A valine on the face of a helix lies at the heart of this binding site, with a strand and several loops close by. It belongs to a bacterial spore germination immunoglobulin-like domain-containing protein from Micrococcales, and the binder is a nanobody. Every structure here is computed, and every effect on binding is a prediction drawn from the modelled interface, not a measurement.

Target sequence: MTRRRLPRIAALSGPEAAYAQHVEVHSPVSAGPAALTWTLTLVAADGSPLAESRTTSPDFPVPLADIAQVHLDVVGLVQTGEWEPVATVDGGARFRAAVHATPPPD

Starting nanobody: QVQLVESGGGLVQAGGSLRLSCAASGITGEIRAMAWYRQDPGKQRALVARIFRNGRIKYDDSVKGRFTISRDNAKNTVHLQMNSLKPEDTAVYYCNAAIGEDFNHYWGQGTQVTVSS

Computed backbone of the complex, before any changes:
């Protein structure tokens, strides 16, 4: 067996999360009546995935940043860039934003 | 089954105050964050304030200094103190909770806040 399961985002240590350069959010899929499942991936500078989580929300408009924010905060990441569309090989829509390992200064 | 119940909305004159409350029940995991969102007609819901399990707080810039999010000792109730209200604050306000290791989002039914000039 050559494939490894990615850890969930919340399972990363601070040093592990610090390798993340981007968070990606994939197009949601239906999770039942009035519910959507979102897939979030933390991605390193070389494009390799570090962690992946799936989360469920109601089926109504919510900004991408709000879907991602709680996952980022728990592991000490902050979003530093705006959401940009990403070309996909699988035909699903994907958006990414830059992240950085540090609390923002106040 | 997780339920979020908002209260405290209503009609108030500009410059006035309201206190929104949201109680969560049926919780089957750890509440990671609770938040208040607002929705204007035809738009996505927008974050107003969020409080995380570790006590960190985030505010939208437009409400900073006027609104205060807090939670009760039980950590299953969140409040939004809304001071110096402006007509622009008129919206439906929704309570949100992110629960469990997958951060599943739950929402209340919403409470109307109307600020008259």
């Amino acid at each position: 067996m050559t494939r490894r399961r990615l850890p969930r985002i919340a399972a990363l240590s601070g040093p592990e999360a610090a390798y993340a350069q981007h968070v990606e959010v994939h197009s949601p899929v239906s999770a039942g009546p009035a519910a959507l499942t979102w897939t979030l991936t933390l991605v390193a500078a070389d494009g390799s995935p570090l962690a992946e989580s799936r989360t469920t929300s109601p089926d109504f408009p919510v900004p991408l940043a709000d879907i991602a924010q709680v996952h980022l905060d728990v592991v000490g990441l902050v979003q530093t860039g705006e959401w940009e569309p990403v070309a996909t090989v699988d035909g699903g829509a994907r958006f990414r934003a830059a992240v950085h390992a540090t609390p923002p200064p106040d | 089954q997780v339920q979020l119940v908002e209260s405290g909305g209503g009609l108030v004159q500009a410059g006035g105050s309201l206190r929104l409350s949201c109680a969560a029940s049926g919780i089957t995991g750890e509440i990671r964050a609770m938040a208040w969102y607002r929705q204007d007609p035809g738009k996505q819901r927008a974050l107003v304030a969020r409080i995380f399990r570790n006590g960190r707080i985030k505010y939208d810039d437009s409400v900073k200094g006027r609104f205060t999010i807090s939670r009760d000792n039980a950590k299953n109730t969140v409040h939004l103190q809304m001071n110096s209200l402006k007509p622009e604050d008129t919206a439906v306000y929704y309570c949100n909770a992110a629960i469990g290791e997958d951060f599943n989002h739950y929402w209340g039914q919403g409470t109307q806040v109307t600020v008259s000039s």

Numbering runs sequentially along each chain, without an antibody scheme. At the start, the nanobody's CDR2 and CDR3 loops meet around that valine, the target's Val70. CDR3 also follows the target strand at Thr55 and Thr56, while framework residues cover the target's Pro58, Phe60 and Pro61. Each trial makes substitutions in the best nanobody so far, called the reference.

The first trial pairs Ala33Asn in CDR1 with Phe52Tyr in CDR2, and predicted binding is reduced. In the reference, Ala33 grazes the target's Val70, and Phe52 rests against its Gln69, Val70 and Asp73. Both substitutions add polar groups near the valine, which may be costly, but the variant has no reliable pose to check this against. The starting design remains the reference.

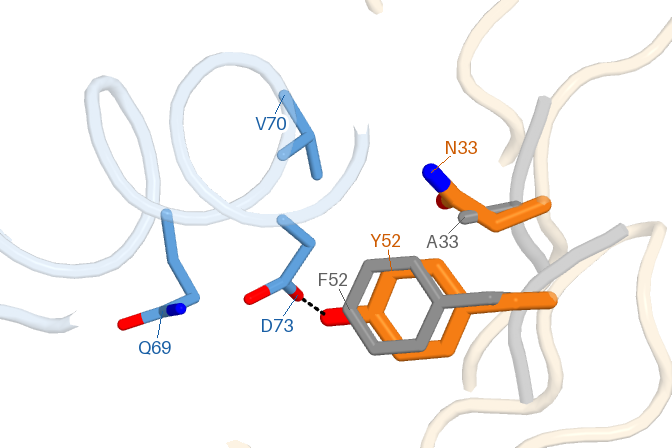
Phe52Tyr and Ala33Asn near the target's Gln69, Val70 and Asp73, with old side chains gray, new ones orange and target residues blue. In every panel, a dashed line is a polar contact in that particular model; the discussion ignores those that don't recur across predictions.

The variant with Asn104Ser and His105Gln in CDR3 is assessed next, and its predicted binding is weaker than the reference's. Both original residues hydrogen-bond to the backbone of the target's Thr56. Serine has a shorter reach than asparagine and glutamine lacks histidine's ring, so the pairing may loosen, though the modelled placement is too uncertain to tell. Neither is kept.

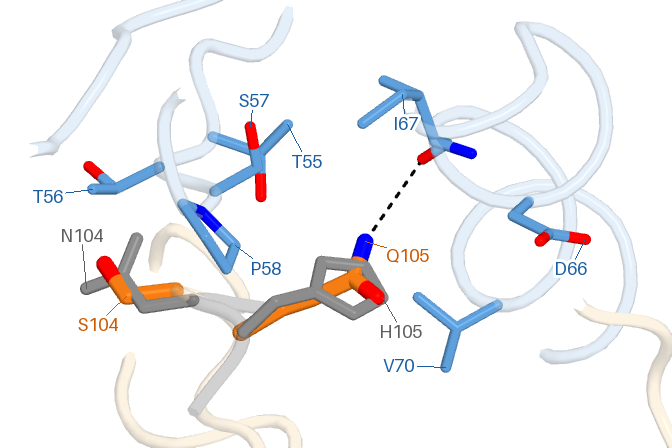
His105Gln and Asn104Ser beside the target's Thr55 to Pro58, Asp66, Ile67 and Val70.

The model says Phe52Gly in CDR2 with Phe103Ile in CDR3 strengthens the interface. Gly52 gives up the ring's contacts with the target helix. Ile103 no longer reaches the target's Ala10, but keeps the packing on its Val70, His71 and Val74 and the backbone hydrogen bond to its Thr55. Nearby, the nanobody's Arg56 trades a salt bridge with the target's Asp73 for a hydrogen bond to its Thr102. Removing two rings may let the loops settle more comfortably. This variant becomes the reference.

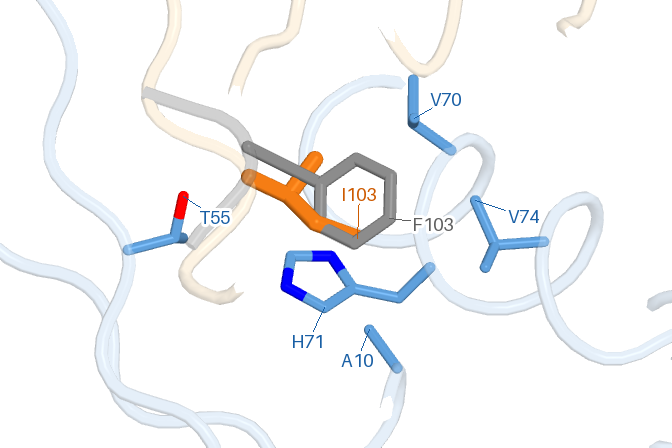
Phe103Ile among the target's Ala10, Thr55, Val70, His71 and Val74.

Following Ala33Phe in CDR1 and Glu101Trp in CDR3, predicted binding falls. Phe33 presses on the target's Val70 more fully than alanine does, and Trp101 spreads over its Arg8, Ala10 and Ala11. However, Glu101's salt bridge to that arginine disappears, and the nanobody's Ala98 slips off the valine. The added surface apparently fails to repay these losses, and both substitutions are dropped.

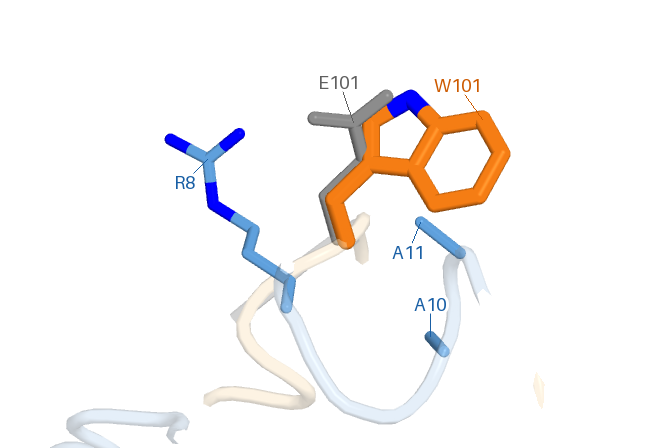
Glu101Trp next to the target's Arg8, Ala10 and Ala11.

With Arg53Gly in CDR2 and Asn104Asp in CDR3, the variant is predicted to bind more strongly than the reference. Nanobody position 53 has no lasting target contact before or after, and Asp104 holds the target's Thr56 just as asparagine does. The framework's Trp107 gains a hydrogen bond to the target's Ser57, but contacts explain little here. A more negative binder might suit the nearby target arginines. Both substitutions are carried forward.

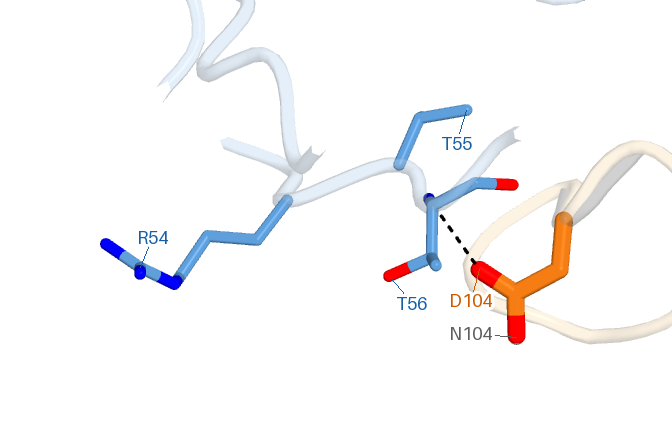
Asn104Asp alongside the target's Arg54, Thr55 and Thr56.

According to the model, Lys58Ile in CDR2 with Ala98Arg and His105Phe in CDR3 tightens the interface. Ile58 leans on the target's Gln69, which the lysine had stopped touching. Where alanine only brushes the target's Val70, Arg98 lies against it and hydrogen-bonds to the backbone of its Asp66 and Ile67. Phe105 keeps histidine's contacts with the target's Thr56 and Ser57 and adds its Thr55, Val62 and Ile67. Better filling between strand and helix is a plausible cause, though credit cannot be divided. All three enter the reference.

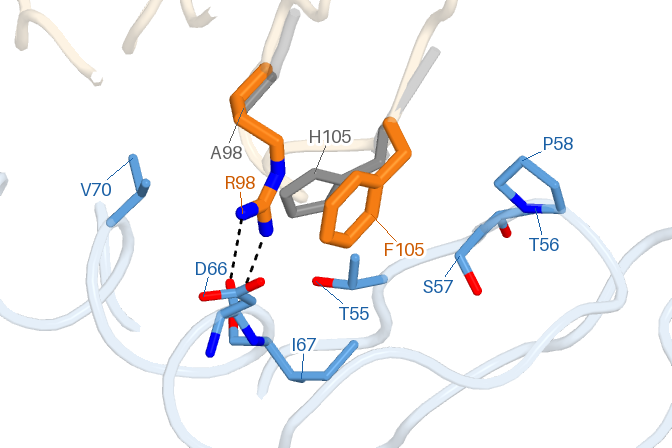
His105Phe and Ala98Arg with the target's Thr55 to Pro58, Asp66, Ile67 and Val70.

After Arg50Tyr in CDR2 plus Asp104Glu and Phe105Leu in CDR3, predicted binding is greatly reduced. Tyr50 exchanges arginine's bonds with the target's Asp66 and Gln69 for a hydrogen bond to its Asp73. Glu104, one carbon longer than aspartate, loses the hydrogen bond to the target's Thr56 backbone, and Leu105 misses its Val62 and Ile67. The nanobody's Asp102 sheds contacts too, suggesting that CDR3 sits less snugly. The reference stands.

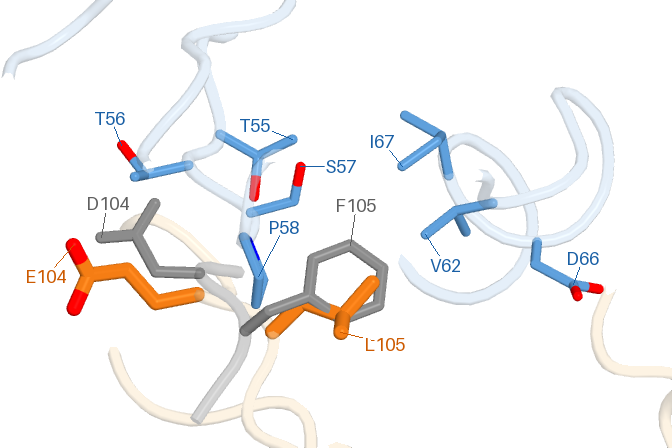
Phe105Leu and Asp104Glu near the target's Thr55 to Pro58, Val62, Asp66 and Ile67.

Next comes the variant with Arg32Tyr in CDR1 and Asp104Phe in CDR3, whose computed binding is far weaker than the reference's. Arg32 normally lies against the target's Val74, and Asp104 bonds to the backbone of its Thr56. A phenyl ring cannot supply that side-chain hydrogen bond, which may matter, but no dependable pose emerges. The pair is discarded.

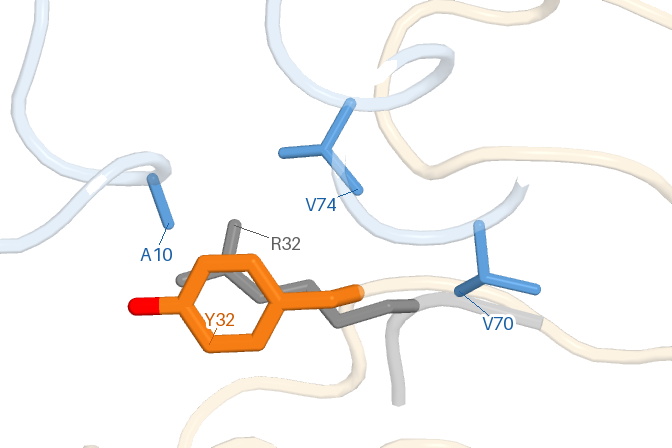
Arg32Tyr near the target's Ala10, Val70 and Val74.

The model finds that Arg50Ile in CDR2 with Ile103Leu in CDR3 weakens the interface sharply. Ile50 only skims the target's Gln69 and Val70, without arginine's polar bonds. Leu103 covers the target's Val70 and His71 like isoleucine and makes a backbone hydrogen bond to its Thr55. Yet the nanobody's Arg32 leaves the target's Val74, and Asp102 parts from the target's Arg54 and His71. Altered branching could be nudging the loop, although the cause is not isolated. Neither substitution stays.

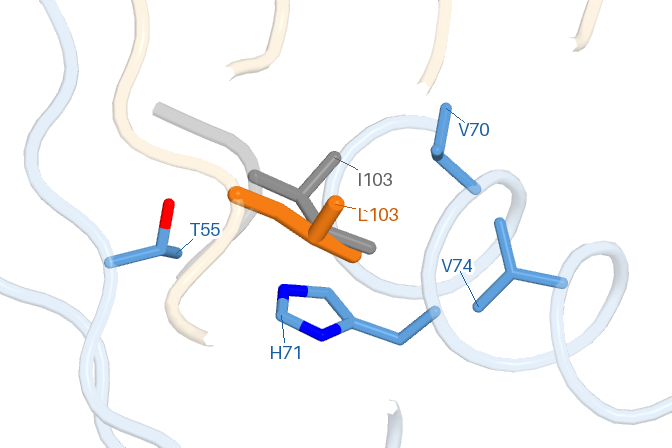
Ile103Leu against the target's Thr55, Val70, His71 and Val74.

Following Arg50Thr and Asn54Arg in CDR2 and Phe105Leu in CDR3, predicted binding is enhanced. Thr50 also forfeits arginine's polar bonds, so these are evidently dispensable in this combination. The nanobody's new Arg54 hydrogen-bonds to the backbone of the target's Asp73, which asparagine hardly reaches, while the nanobody's Arg56 goes from salt bridge to simple packing there. This time Leu105 keeps contact with the target's Val62 and Ile67, so its fit seems to depend on the accompanying substitutions. This becomes the reference.

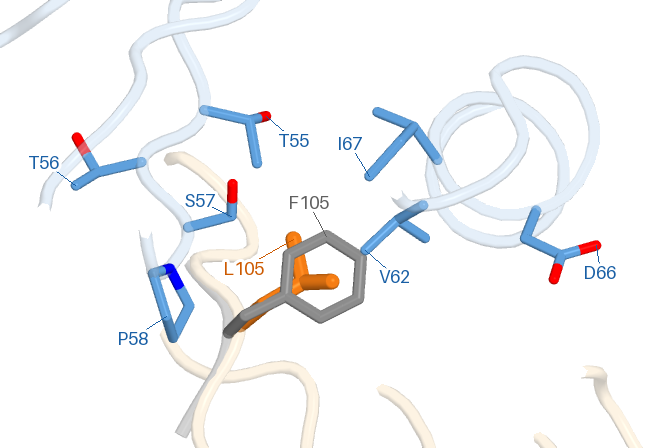
Phe105Leu among the target's Thr55 to Pro58, Val62, Asp66 and Ile67.

The variant carrying Gly53Ile in CDR2 with Arg98Tyr and Asp102Leu in CDR3 is predicted to bind far more weakly. Ile53, like glycine, just brushes the target's Asp73. Tyr98 still covers the target's Ile67 and Val70 but lacks arginine's hydrogen bonds to the helix backbone. Leu102 touches the target's Arg8 without aspartate's salt bridge, and lets go of its Arg54 and Thr55. Packing alone seems a poor replacement for these polar anchors, and the reference is unchanged.

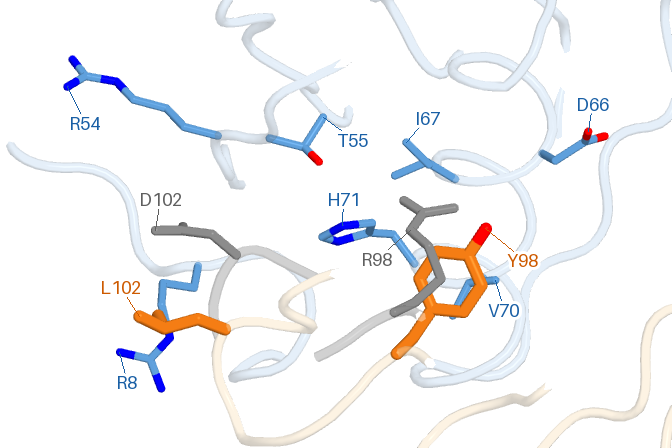
Arg98Tyr and Asp102Leu with the target's Arg8, Arg54, Thr55, Asp66, Ile67, Val70 and His71.

In the model, Ile58Leu in CDR2 together with Asp104Ile in CDR3 leaves the interface much weaker. Ile58's contact with the target's Gln69 faces only a change of shape, whereas Asp104's hydrogen bond to the target's Thr56 loses its polar group altogether. The latter is the likelier culprit, but the complex cannot be placed with confidence. Both are set aside.

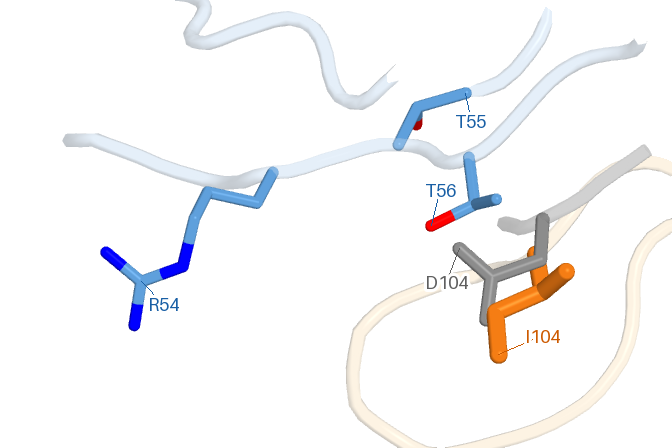
Asp104Ile beside the target's Arg54, Thr55 and Thr56.

Following Arg32Met in CDR1 and Leu105Gln in CDR3, predicted binding drops steeply. Met32 preserves the contact with the target's Val74. Gln105 keeps the backbone pairing with the target's Thr56 but touches its Pro58 in place of Val62 and Ile67, and the nanobody's Tyr37 loses a hydrogen bond to the target's Asp66. An amide probably suits that nonpolar patch poorly, consistent with the earlier glutamine variant. The reference holds.

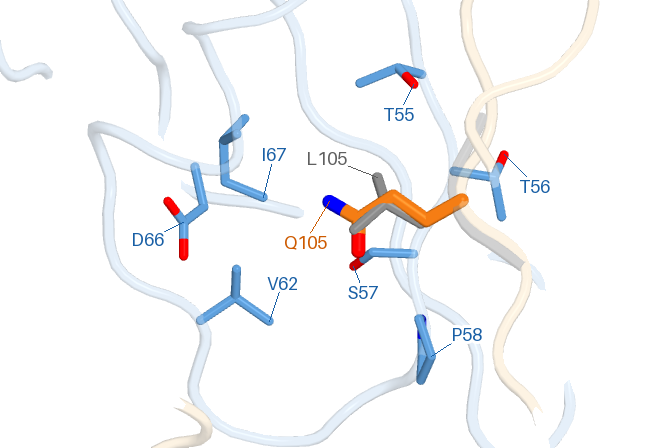
Leu105Gln near the target's Thr55 to Pro58, Val62, Asp66 and Ile67.

Arg32Phe in CDR1 is then combined with Glu101Pro and Asp102Ala in CDR3, and expected binding is far below the reference's. Besides replacing the side chain on the target's Val74, this removes both acids facing its Arg8, including Asp102's salt bridge. Proline also restricts the loop's backbone. Any of these could contribute, and the pose is too doubtful to decide. None is retained.

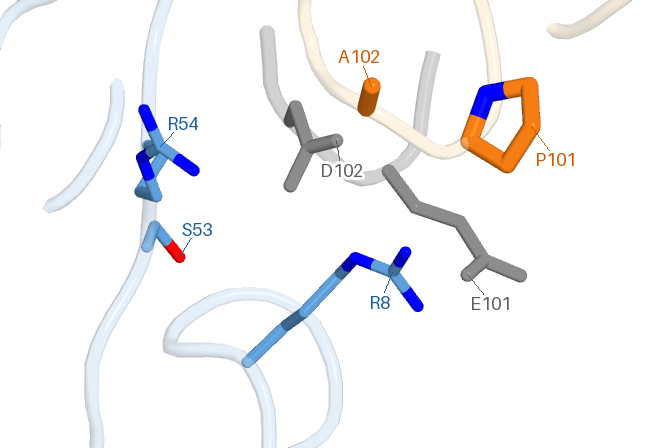
Asp102Ala and Glu101Pro, laid onto the reference's pose, near the target's Arg8, Ser53 and Arg54.

The model says Gly53Asn in CDR2 with Arg98Lys in CDR3 weakens the interface greatly. Asn53 merely shifts a glancing contact from the target's Asp73 to its Val74. Lys98 keeps the positive charge and the contact with the target's Val70, but loses the hydrogen bonds to the backbone of its Asp66 and Ile67. Arginine's broad guanidinium group therefore seems to offer more than charge, although losing the flexible glycine may also hurt. The reference is kept.

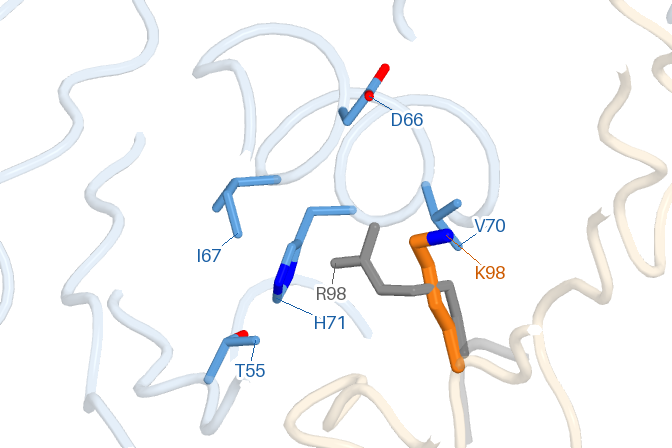
Arg98Lys by the target's Thr55, Asp66, Ile67, Val70 and His71.

With Arg32Glu in CDR1, Arg56Trp in CDR2 and Leu105Tyr in CDR3, predicted binding is much reduced. Glu32 still meets the target's Val74. Trp56 extends arginine's contact with the target's Asp73 to Gln69 and Val70, and hydrogen-bonds to the aspartate. Tyr105 keeps leucine's contacts and adds the target's Pro58 and a hydrogen bond to its Asp66. Meanwhile, the nanobody's Arg98 and Asp102 stop packing against the target's Ile67 and Arg8, respectively. The contacts explain the large drop poorly, and swapping two arginines away near an acidic helix may contribute. These substitutions are not adopted.

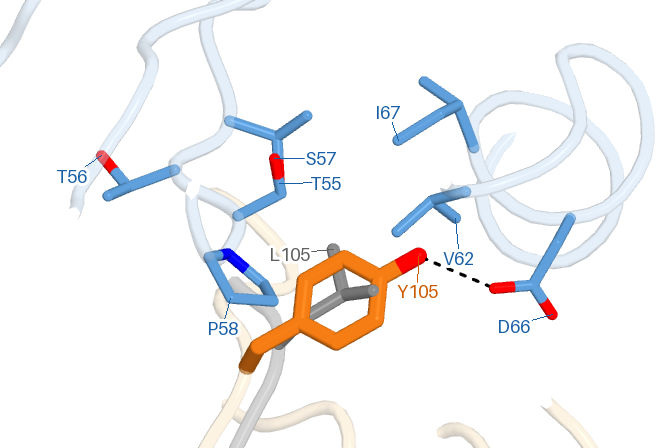
Leu105Tyr among the target's Thr55 to Pro58, Val62, Asp66 and Ile67.

The best design overall comes from the tenth trial. It carries Arg50Thr, Phe52Gly, Arg53Gly, Asn54Arg, Lys58Ile, Ala98Arg, Phe103Ile, Asn104Asp and His105Leu, has a confidently modelled interface, and is predicted to bind far better than the start.

Final nanobody: QVQLVESGGGLVQAGGSLRLSCAASGITGEIRAMAWYRQDPGKQRALVATIGGRGRIIYDDSVKGRFTISRDNAKNTVHLQMNSLKPEDTAVYYCNARIGEDIDLYWGQGTQVTVSS

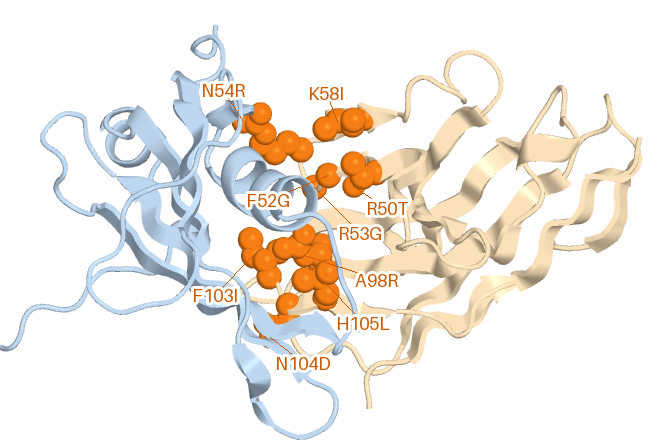
The final complex, with the target pale blue, the nanobody pale orange and side chains that differ from the start as orange spheres.

For this target, the predictions favor a CDR3 that follows the strand and also grips the helix, bearing in mind that no substitution was tested alone. On the nanobody, that means arginine at 98 for the backbone of the target's Asp66 and Ile67, aspartate at 102 for its Arg8, isoleucine at 103 over its Val70, His71 and Val74, and a short polar residue, preferably aspartate, at 104 for its Thr56. Position 105 suits leucine or phenylalanine, reaching the target's Val62 and Ile67.

Around this core, the favored nanobody has small residues at 50, 52 and 53, arginines at 32, 54 and 56 near the target's Asp73 and Val74, and isoleucine at 58 against its Gln69, with framework Tyr37 on the target's Asp66 and Trp107 on its Pro58 and Phe60. The predictions discourage replacing the polar anchors with hydrophobic groups, lengthening position 104, putting glutamine at 105, or adding large rings merely to touch more surface.